# Side-chain changes in an antibody Fv against a PadR-family protein

The target was the transcription regulator PadR N-terminal domain-containing protein from Actinomycetes.

Target sequence: MYRMVPTSDIVLTQLRKGVVEYCVLACLRSGPAYGLELAERLGSDSSLLTSEGTLYPLLSRVRQQGWVTTTQVPSAVGPPRRYYEITDEGRAALETFLATWSRFTTDVRTTLES

Starting Fv, numbered sequentially along each chain: VH: QVQLQESGPGLVKPSETLSLTCTVSGFSVSTAFLHWVRQAPGKGLEWLGVIVGGGQTFYNTPFTSRLTISVDTSKNQFSLKLSSVTAADTAVYYCARQLNKALAHWGQGTLVTVSS VL: EIVLTQSPDFQSVTPKEKVTITCRASQSIGKNLHWYQQKPDQSPKLLIKHASTLVSGIPSRFSGSGSGTDFTLTINSLEAEDAATYYCQQADNGTLTFGQGTKLEIK

Folding the sequences together gives this model.
Amino acid sequence: MYRMVPTSDIVLTQLRKGVVEYCVLACLRSGPAYGLELAERLGSDSSLLTSEGTLYPLLSRVRQQGWVTTTQVPSAVGPPRRYYEITDEGRAALETFLATWSRFTTDVRTTLES
Amino acid sequence: QVQLQESGPGLVKPSETLSLTCTVSGFSVSTAFLHWVRQAPGKGLEWLGVIVGGGQTFYNTPFTSRLTISVDTSKNQFSLKLSSVTAADTAVYYCARQLNKALAHWGQGTLVTVSS
Amino acid sequence: EIVLTQSPDFQSVTPKEKVTITCRASQSIGKNLHWYQQKPDQSPKLLIKHASTLVSGIPSRFSGSGSGTDFTLTINSLEAEDAATYYCQQADNGTLTFGQGTKLEIK
Repeated sequence: MYRMVPTSDIVLTQLRKGVVEYCVLACLRSGPAYGLELAERLGSDSSLLTSEGTLYPLLSRVRQQGWVTTTQVPSAVGPPRRYYEITDEGRAALETFLATWSRFTTDVRTTLES
Repeated sequence: QVQLQESGPGLVKPSETLSLTCTVSGFSVSTAFLHWVRQAPGKGLEWLGVIVGGGQTFYNTPFTSRLTISVDTSKNQFSLKLSSVTAADTAVYYCARQLNKALAHWGQGTLVTVSS
Repeated sequence: EIVLTQSPDFQSVTPKEKVTITCRASQSIGKNLHWYQQKPDQSPKLLIKHASTLVSGIPSRFSGSGSGTDFTLTINSLEAEDAATYYCQQADNGTLTFGQGTKLEIK
């Protein structure tokens, strides 16, 4: 009965939804980064990202929202690198998220521990 | 506080290599888009090239054979070397930081004269 | 390569008047056009980013408009300190291009 008790991976996928976009913005606060660099930060150092394949659709959405800009830099020895930078709109979105997140996580934790 | 400062010799002999260093504070050279721009006396701004991510470079076409831009992460500096200089390379040289495609922060500039 | 052409090259202007400077791109650049002010013996200073966004600390008499290929910098009530050379700039695929400059002098 594989649908009665979710696996840890299924639960993590659900928990990341709507959050990982803002984690990307947080990684970009201090400066630009390219896709593999972001994948390393979000995947190697945490459970926020399971593969590079889930990152690039996310970056496309964040760009379409106007929260980041991109600069493509040519390379002599490989494909061009696409660097992402947070915009003023992206910083404002992150600030709103952080304020909302603080209250939301407190409410969730209180409910789960009652 | 973001700050950029150019340094290097103000006089270079023809055929030699012009070498400048930009020292930055308030951000890391390894995570920034960093440019060199020059301005000949009485003339407009001329973009030379960019270094990003602490090593990837891209140069303006006229300079591809003579220009090298590099970083020194340990000193939080990036550098310009322009080989085989002539009097046409006499200019004020600026380092600048790009934010979202605009050059938001500039050094004060340093005049380099190419003369015998 | 994208070429930016400014107009006029030079303008002698009277204080408190409205001044308009244009920048034309050789192909569409959306809103990726930025304006700089350079006073004598100083480094350039960013005034307007992304065609119309005024940079923090820049007087509100400065404004920018346009998209695509045609862009305008406006100074609504010129002050003597605005005597400077003005440059437009775009960035595409790592390459930066500057306009040739517009010099404003005070009558």

All structures and rankings here were computed predictions of the interface and its quality, untested by experiment.

Round 1. Heavy-chain Phe33→Ile + Val52→Phe + Gln98→Arg altered all three heavy-chain CDRs. Phe33 had rested against target Pro32, Thr71, Tyr83 and Glu85, and Val52 against target Val73 and Tyr83, while Gln98 had grazed target Thr71 and Glu85. The variant ranked far lower than the start, which remained the parent sequence. No reliable pose emerged, perhaps because a central ring was removed while its surroundings became crowded.

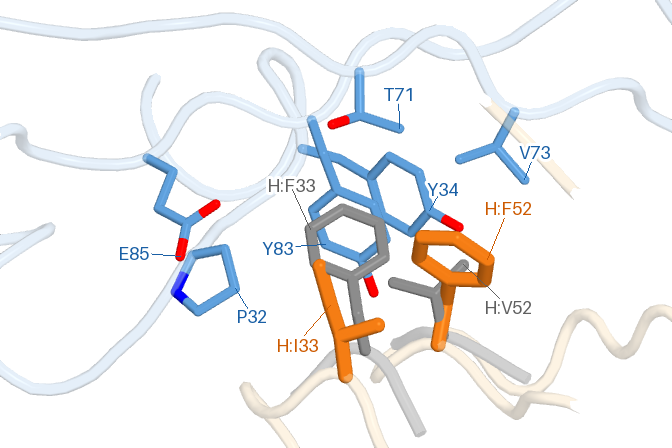
Heavy-chain Phe33→Ile + Val52→Phe, with old side chains gray, new ones orange, and target residues, including Pro32, Val73 and Tyr83, blue. Each close-up shows one of several predicted models, with close polar atoms joined by dashes; the text follows the consensus of the predictions, so the two can differ.

Round 2. Heavy-chain Thr31→Phe + Phe33→Ser + Phe58→Tyr again replaced the CDR-H1 ring. Thr31 had brushed target Ser30, Gly31 and Pro32, and Phe58 in CDR-H2 had leaned on target Pro74. The predicted effect was strongly negative. The Fv could not be placed with confidence; serine offers little of phenylalanine's nonpolar surface, although any of the changes could have contributed.

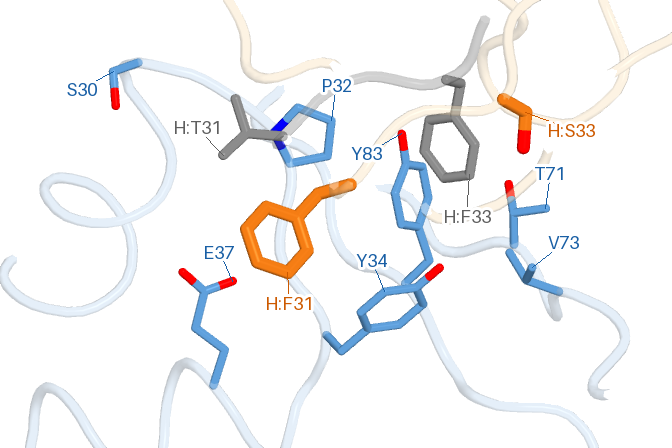
Heavy-chain Thr31→Phe + Phe33→Ser near target Ser30, Pro32, Thr71 and Tyr83.

Round 3. Heavy-chain Phe33→Gln + Phe58→Ile exchanged the rings lying against the target's Pro32/Tyr83 patch and Pro74, respectively. The pair was predicted to be strongly deleterious. No dependable complex was obtained, consistent with a need for aromatic packing at one or both positions.

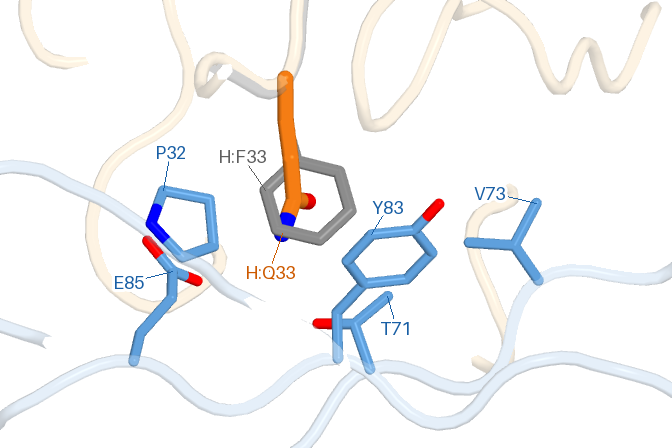
Heavy-chain Phe33→Gln, laid onto the parent's pose, beside target Pro32, Thr71 and Tyr83.

Round 4. Heavy-chain Gln56→Glu + Leu99→Gln altered CDR-H2 and CDR-H3. Gln56 had hydrogen-bonded to target Tyr83 and the backbone of Val73 and Pro74, and lain against Val73 and Arg81; Leu99 had scarcely reached target Glu85. This variant ranked far lower. Its pose was uncertain, possibly because glutamate cannot donate hydrogen bonds to backbone carbonyls, or because the leucine had supported its own loop.

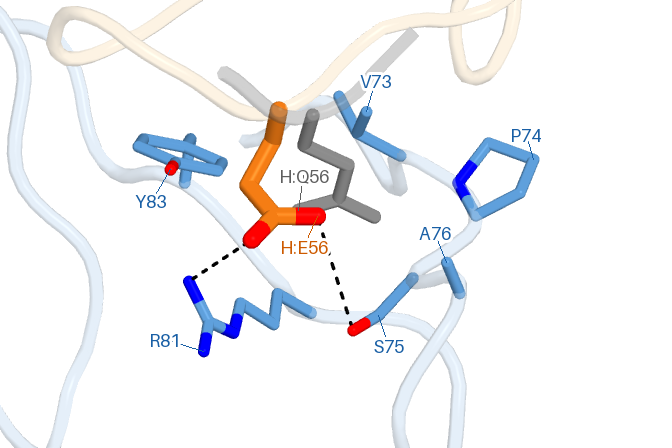
Heavy-chain Gln56→Glu near target Val73, Pro74, Arg81 and Tyr83.

Round 5. Heavy-chain Thr31→Arg + Thr57→Val replaced threonines in marginal contact with the target, the former at Ser30, Gly31 and Pro32, the latter at Pro74. The variant ranked higher and became the parent sequence. Arg31 hydrogen-bonded to target Ser30 and the backbone of Cys27 and Gly31, and formed a salt bridge with Glu37, despite the target's like-charged Arg41 nearby. Val57 remained peripheral. Arginine's reach and hydrogen-bond donors offered a plausible explanation, though neither change was tested alone.

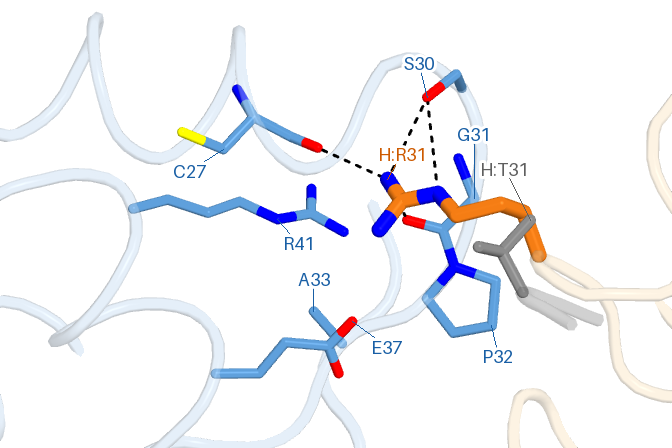
Heavy-chain Thr31→Arg among target Cys27, Ser30, Gly31, Glu37 and Arg41.

Round 6. Heavy-chain Asn100→Arg replaced a CDR-H3 residue that had hydrogen-bonded to target Thr69, Glu85 and the backbone of Ile86. The predicted effect was negative. Arg100 kept the Glu85 bond through its own backbone, lost the others and paired with target Asp88. Light-chain Lys49 lost its salt bridge to that aspartate, and heavy-chain Lys101 its bond to the target's Thr70 backbone. The new ion pair seemingly displaced more than it supplied.

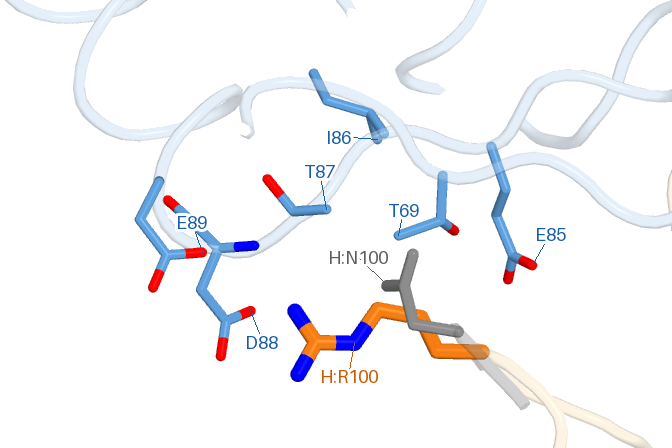
Heavy-chain Asn100→Arg near target Thr69, Glu85, Ile86 and Asp88.

Round 7. Heavy-chain Val52→Met lengthened the CDR-H2 side chain lying against target Val73 and Tyr83. It ranked lower than the parent sequence. Methionine kept both partners, but heavy-chain Arg31 and Asn100 lost their links to target Glu37 and Thr69, respectively. The extra length may have shifted how the Fv sat.

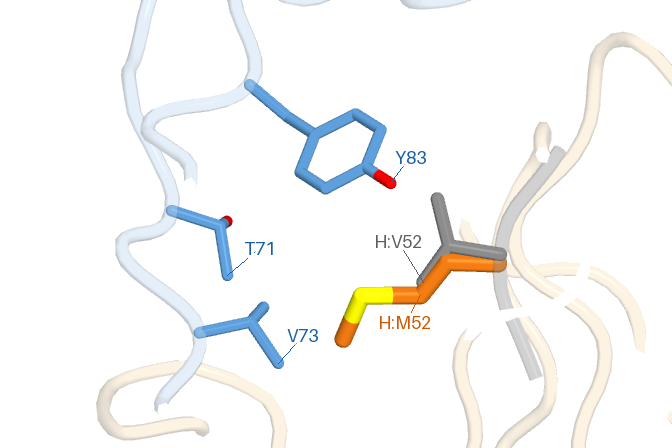
Heavy-chain Val52→Met beside target Thr71, Val73 and Tyr83.

Round 8. Heavy-chain Phe33→Leu + Lys101→Asp + light-chain Lys49→Phe replaced the ring on the target's Pro32/Tyr83 patch, the lysine bonded to its Thr70 backbone, and the framework lysine paired with its Asp88. The combination was predicted to be strongly deleterious. No trustworthy pose remained. Besides losing that ring, the Fv had become more negative, which probably suited a site bearing target Glu85 and Asp88 poorly.

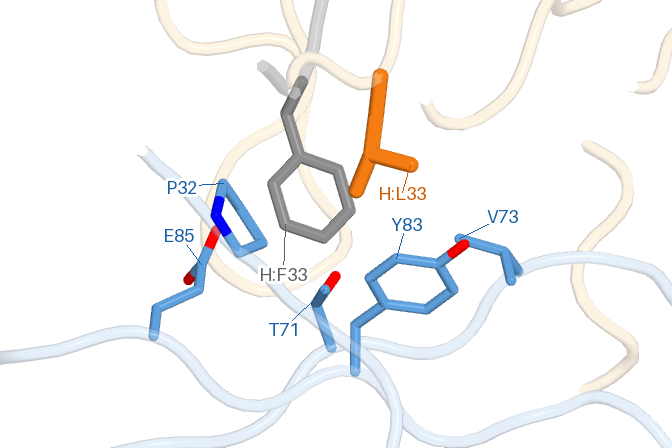
Heavy-chain Phe33→Leu with target Pro32, Thr71, Tyr83 and Glu85.

Round 9. Light-chain Gly94→Arg added a side chain in CDR-L3, where the parent's glycine had only skimmed target Thr71 and Gln72. This single change ranked far lower. The complex could not be modelled confidently, suggesting that arginine lacked room or that the loop needed glycine's backbone freedom.

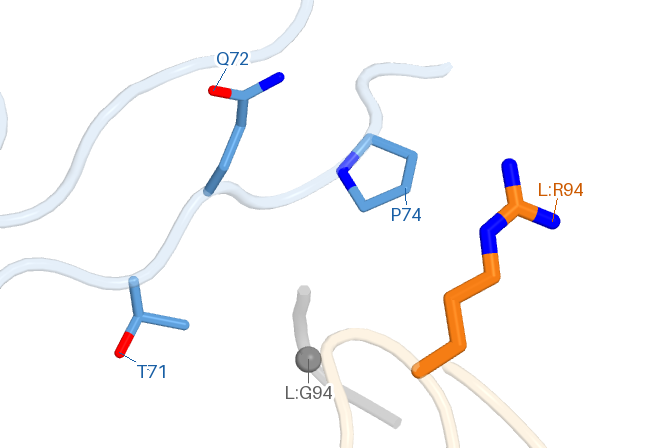
Light-chain Gly94→Arg near target Thr71, Gln72 and Pro74.

Round 10. Heavy-chain Val52→Thr exchanged a methyl for a hydroxyl on the residue touching target Val73 and Tyr83. The change was predicted to be deleterious. Threonine kept that packing and hydrogen-bonded to target Tyr83, but the links lost in round 7 disappeared again, as did heavy-chain Phe33's contact with target Glu85. With methionine also disfavored, the position appeared to prefer something both compact and nonpolar.

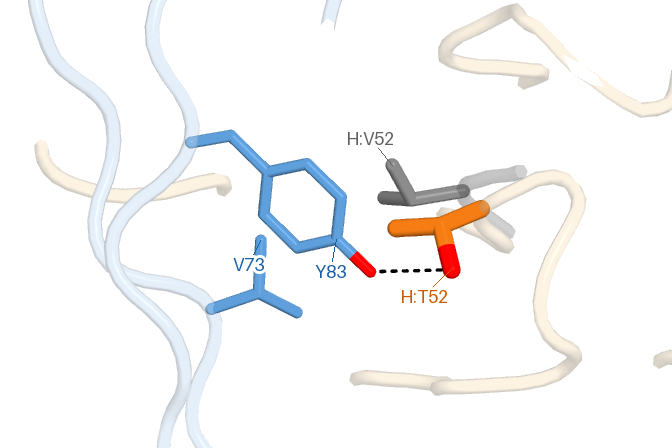
Heavy-chain Val52→Thr beside target Val73 and Tyr83.

Round 11. Heavy-chain Gln98→Met replaced a CDR-H3 amide at the fringe of target Thr71 and Glu85. The predicted effect was positive, and the change joined the parent sequence. Met98 merely grazed target Glu85; elsewhere, heavy-chain Gln56 gained packing against target Tyr83, and heavy-chain Arg31 lost its salt bridge. These contacts did not clearly explain the gain, which might have reflected packing within the Fv.

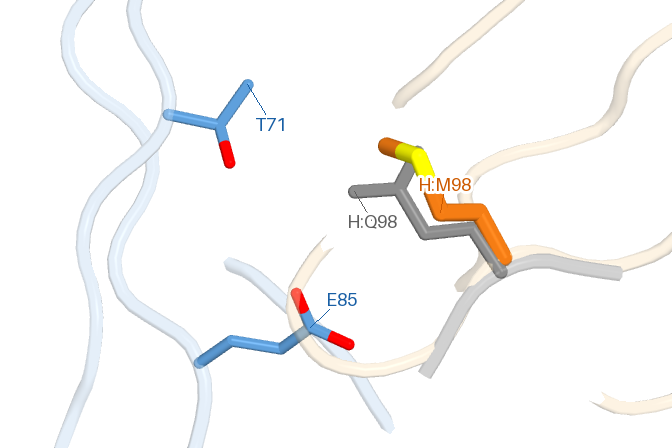
Heavy-chain Gln98→Met near target Thr71 and Glu85.

Round 12. Heavy-chain Gly53→Asn + light-chain Ala91→Phe + light-chain Asn93→Met altered CDR-H2 and CDR-L3. Gly53 and Ala91 had made no consistent target contact, and Asn93 had brushed target Gln72 and Pro74. Predicted to be beneficial, the set was carried into the parent sequence. Asn53 hydrogen-bonded to the target's Pro32 backbone, Phe91 covered target Thr71 and Val73, and Met93 lay along target Gln72, Val73, Pro74 and Pro80. Neighboring contacts shifted, with heavy-chain Val52 losing its packing and Gln56 its hydrogen bond at target Val73. Broader coverage probably outweighed the losses, but the individual contributions were unresolved.

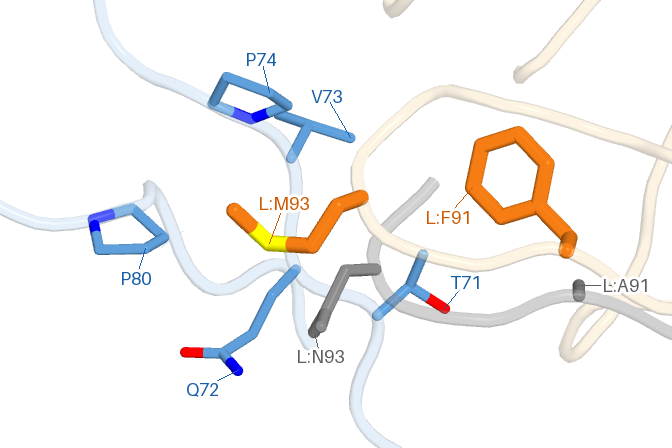
Light-chain Ala91→Phe + Asn93→Met with target Thr71, Gln72, Val73, Pro74 and Pro80.

Round 13. Heavy-chain Asn100→Phe + Lys101→Phe + light-chain Lys49→Asn replaced residues that had made polar contacts with target Thr69, Thr70, Glu85, Ile86 and Asp88. The variant ranked far lower. No convincing pose was found, plausibly because bulky rings could not reproduce the side-chain hydrogen bonds, and asparagine lacked the charge for a salt bridge.

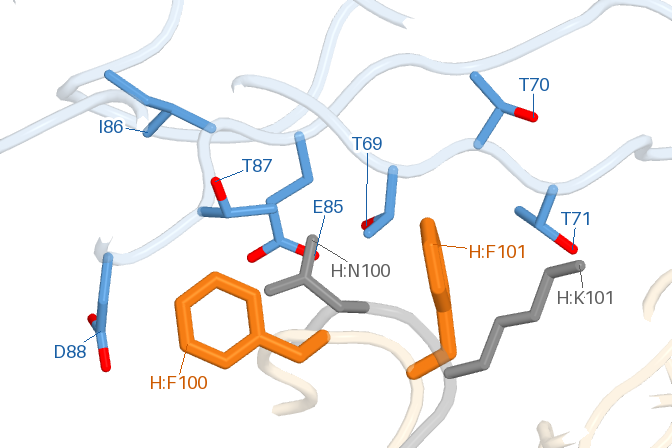
Heavy-chain Asn100→Phe + Lys101→Phe near target Thr69, Thr70, Glu85 and Ile86.

Round 14. In heavy-chain Phe33→Leu + Asn100→Lys, the outgoing ring had touched target Pro32, Thr71, Val73 and Tyr83, and the asparagine had bonded to target Thr69, Glu85 and Ile86. A large negative effect was predicted. The Fv took a different pose, with Leu33 against target Glu40 and Lys100 just reaching target Glu40 and Asp45. One or both original residues had probably anchored the parent's pose.

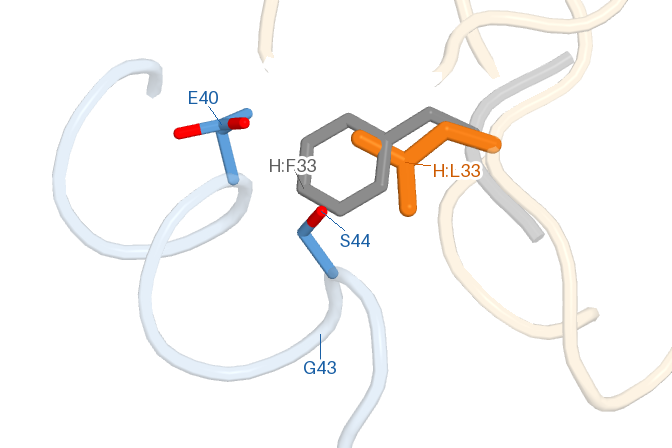
Heavy-chain Phe33→Leu, with the parent laid onto the variant's pose, near target Glu40, Gly43 and Ser44.

Round 15. Heavy-chain Asn53→Pro + Lys101→His + light-chain Met93→Leu replaced residues that had contacted, respectively, target Pro32, Thr70 and Thr71, and the surface around Pro74. The set ranked lower. Pro53 touched target Pro32 and Tyr83, bonding to the latter, and His101 added a hydrogen bond to target Thr71. However, Leu93 missed target Val73, and heavy-chain Arg31 lost its bond to the target's Pro32 backbone. Leucine's shorter reach or proline's rigidity may have offset the new contacts.

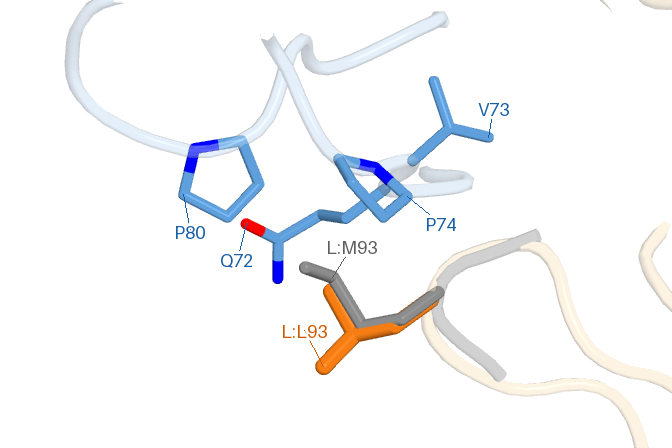
Light-chain Met93→Leu beside target Gln72, Val73, Pro74 and Pro80.

Round 16. Heavy-chain Asn100→Gln added a methylene to the residue bonded to target Thr69, Glu85 and Ile86. The change was predicted to be neutral, and the parent sequence was retained. Gln100 kept the bonds to target Glu85 and Ile86 but not Thr69, and light-chain Lys49 lost its salt bridge. Arginine had incurred those losses too, so keeping the bonds to the target's Ile86 and Thr70 backbone may have made the difference.

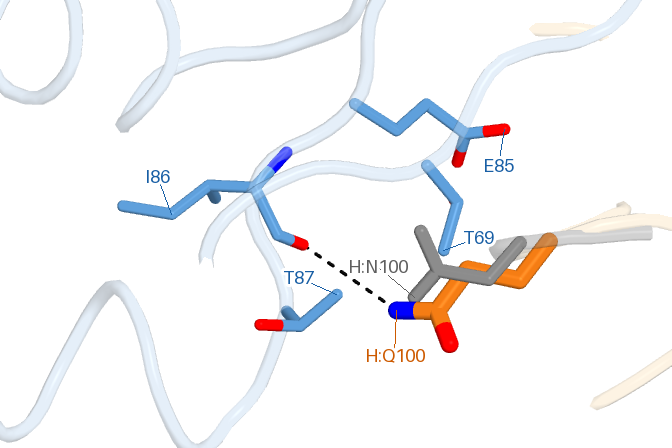
Heavy-chain Asn100→Gln near target Thr69, Glu85, Ile86 and Thr87.

The best design came from round 12 and ranked far higher than the start, with a confidently predicted interface. It carried heavy-chain Thr31→Arg + Gly53→Asn + Thr57→Val + Gln98→Met and light-chain Ala91→Phe + Asn93→Met.

Final Fv: VH: QVQLQESGPGLVKPSETLSLTCTVSGFSVSRAFLHWVRQAPGKGLEWLGVIVNGGQVFYNTPFTSRLTISVDTSKNQFSLKLSSVTAADTAVYYCARMLNKALAHWGQGTLVTVSS VL: EIVLTQSPDFQSVTPKEKVTITCRASQSIGKNLHWYQQKPDQSPKLLIKHASTLVSGIPSRFSGSGSGTDFTLTINSLEAEDAATYYCQQFDMGTLTFGQGTKLEIK

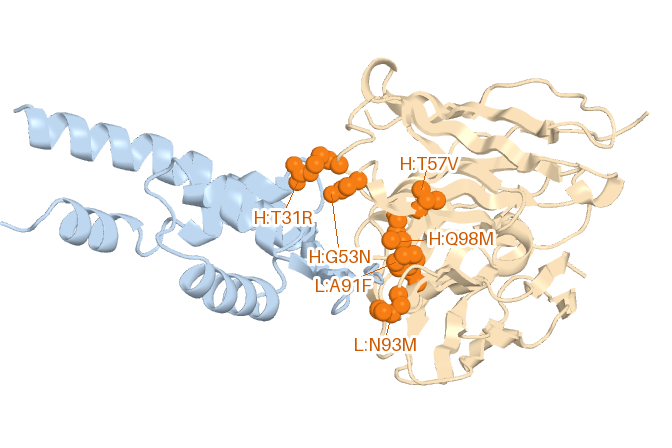
The final complex, with the target pale blue, the binder pale orange and side chains differing from the start as orange spheres.

Against this target, the predictions favored nonpolar coverage of its Pro32, Thr71, Val73, Pro74 and Tyr83. Aromatic heavy-chain Phe33 and Phe58, compact heavy-chain Val52, and the larger nonpolar light-chain Phe91 and Met93 supplied it. Around that center, they favored hydrogen bonds to the target's backbone, made by heavy-chain Arg31, Asn53, Gln56, Lys101 and an amide, Asn or Gln, at position 100. Methionine was preferred to glutamine at heavy-chain position 98, while the salt bridges to target Glu37 and Asp88 each appeared dispensable.

The predictions disfavored a longer or polar residue at heavy-chain position 52, and arginine at heavy-chain position 100 or in place of light-chain Gly94. Every variant lacking heavy-chain Phe33, Gln56, Phe58 or Lys101, or light-chain Lys49, also ranked lower, which argued for keeping them, although each was replaced only alongside other changes.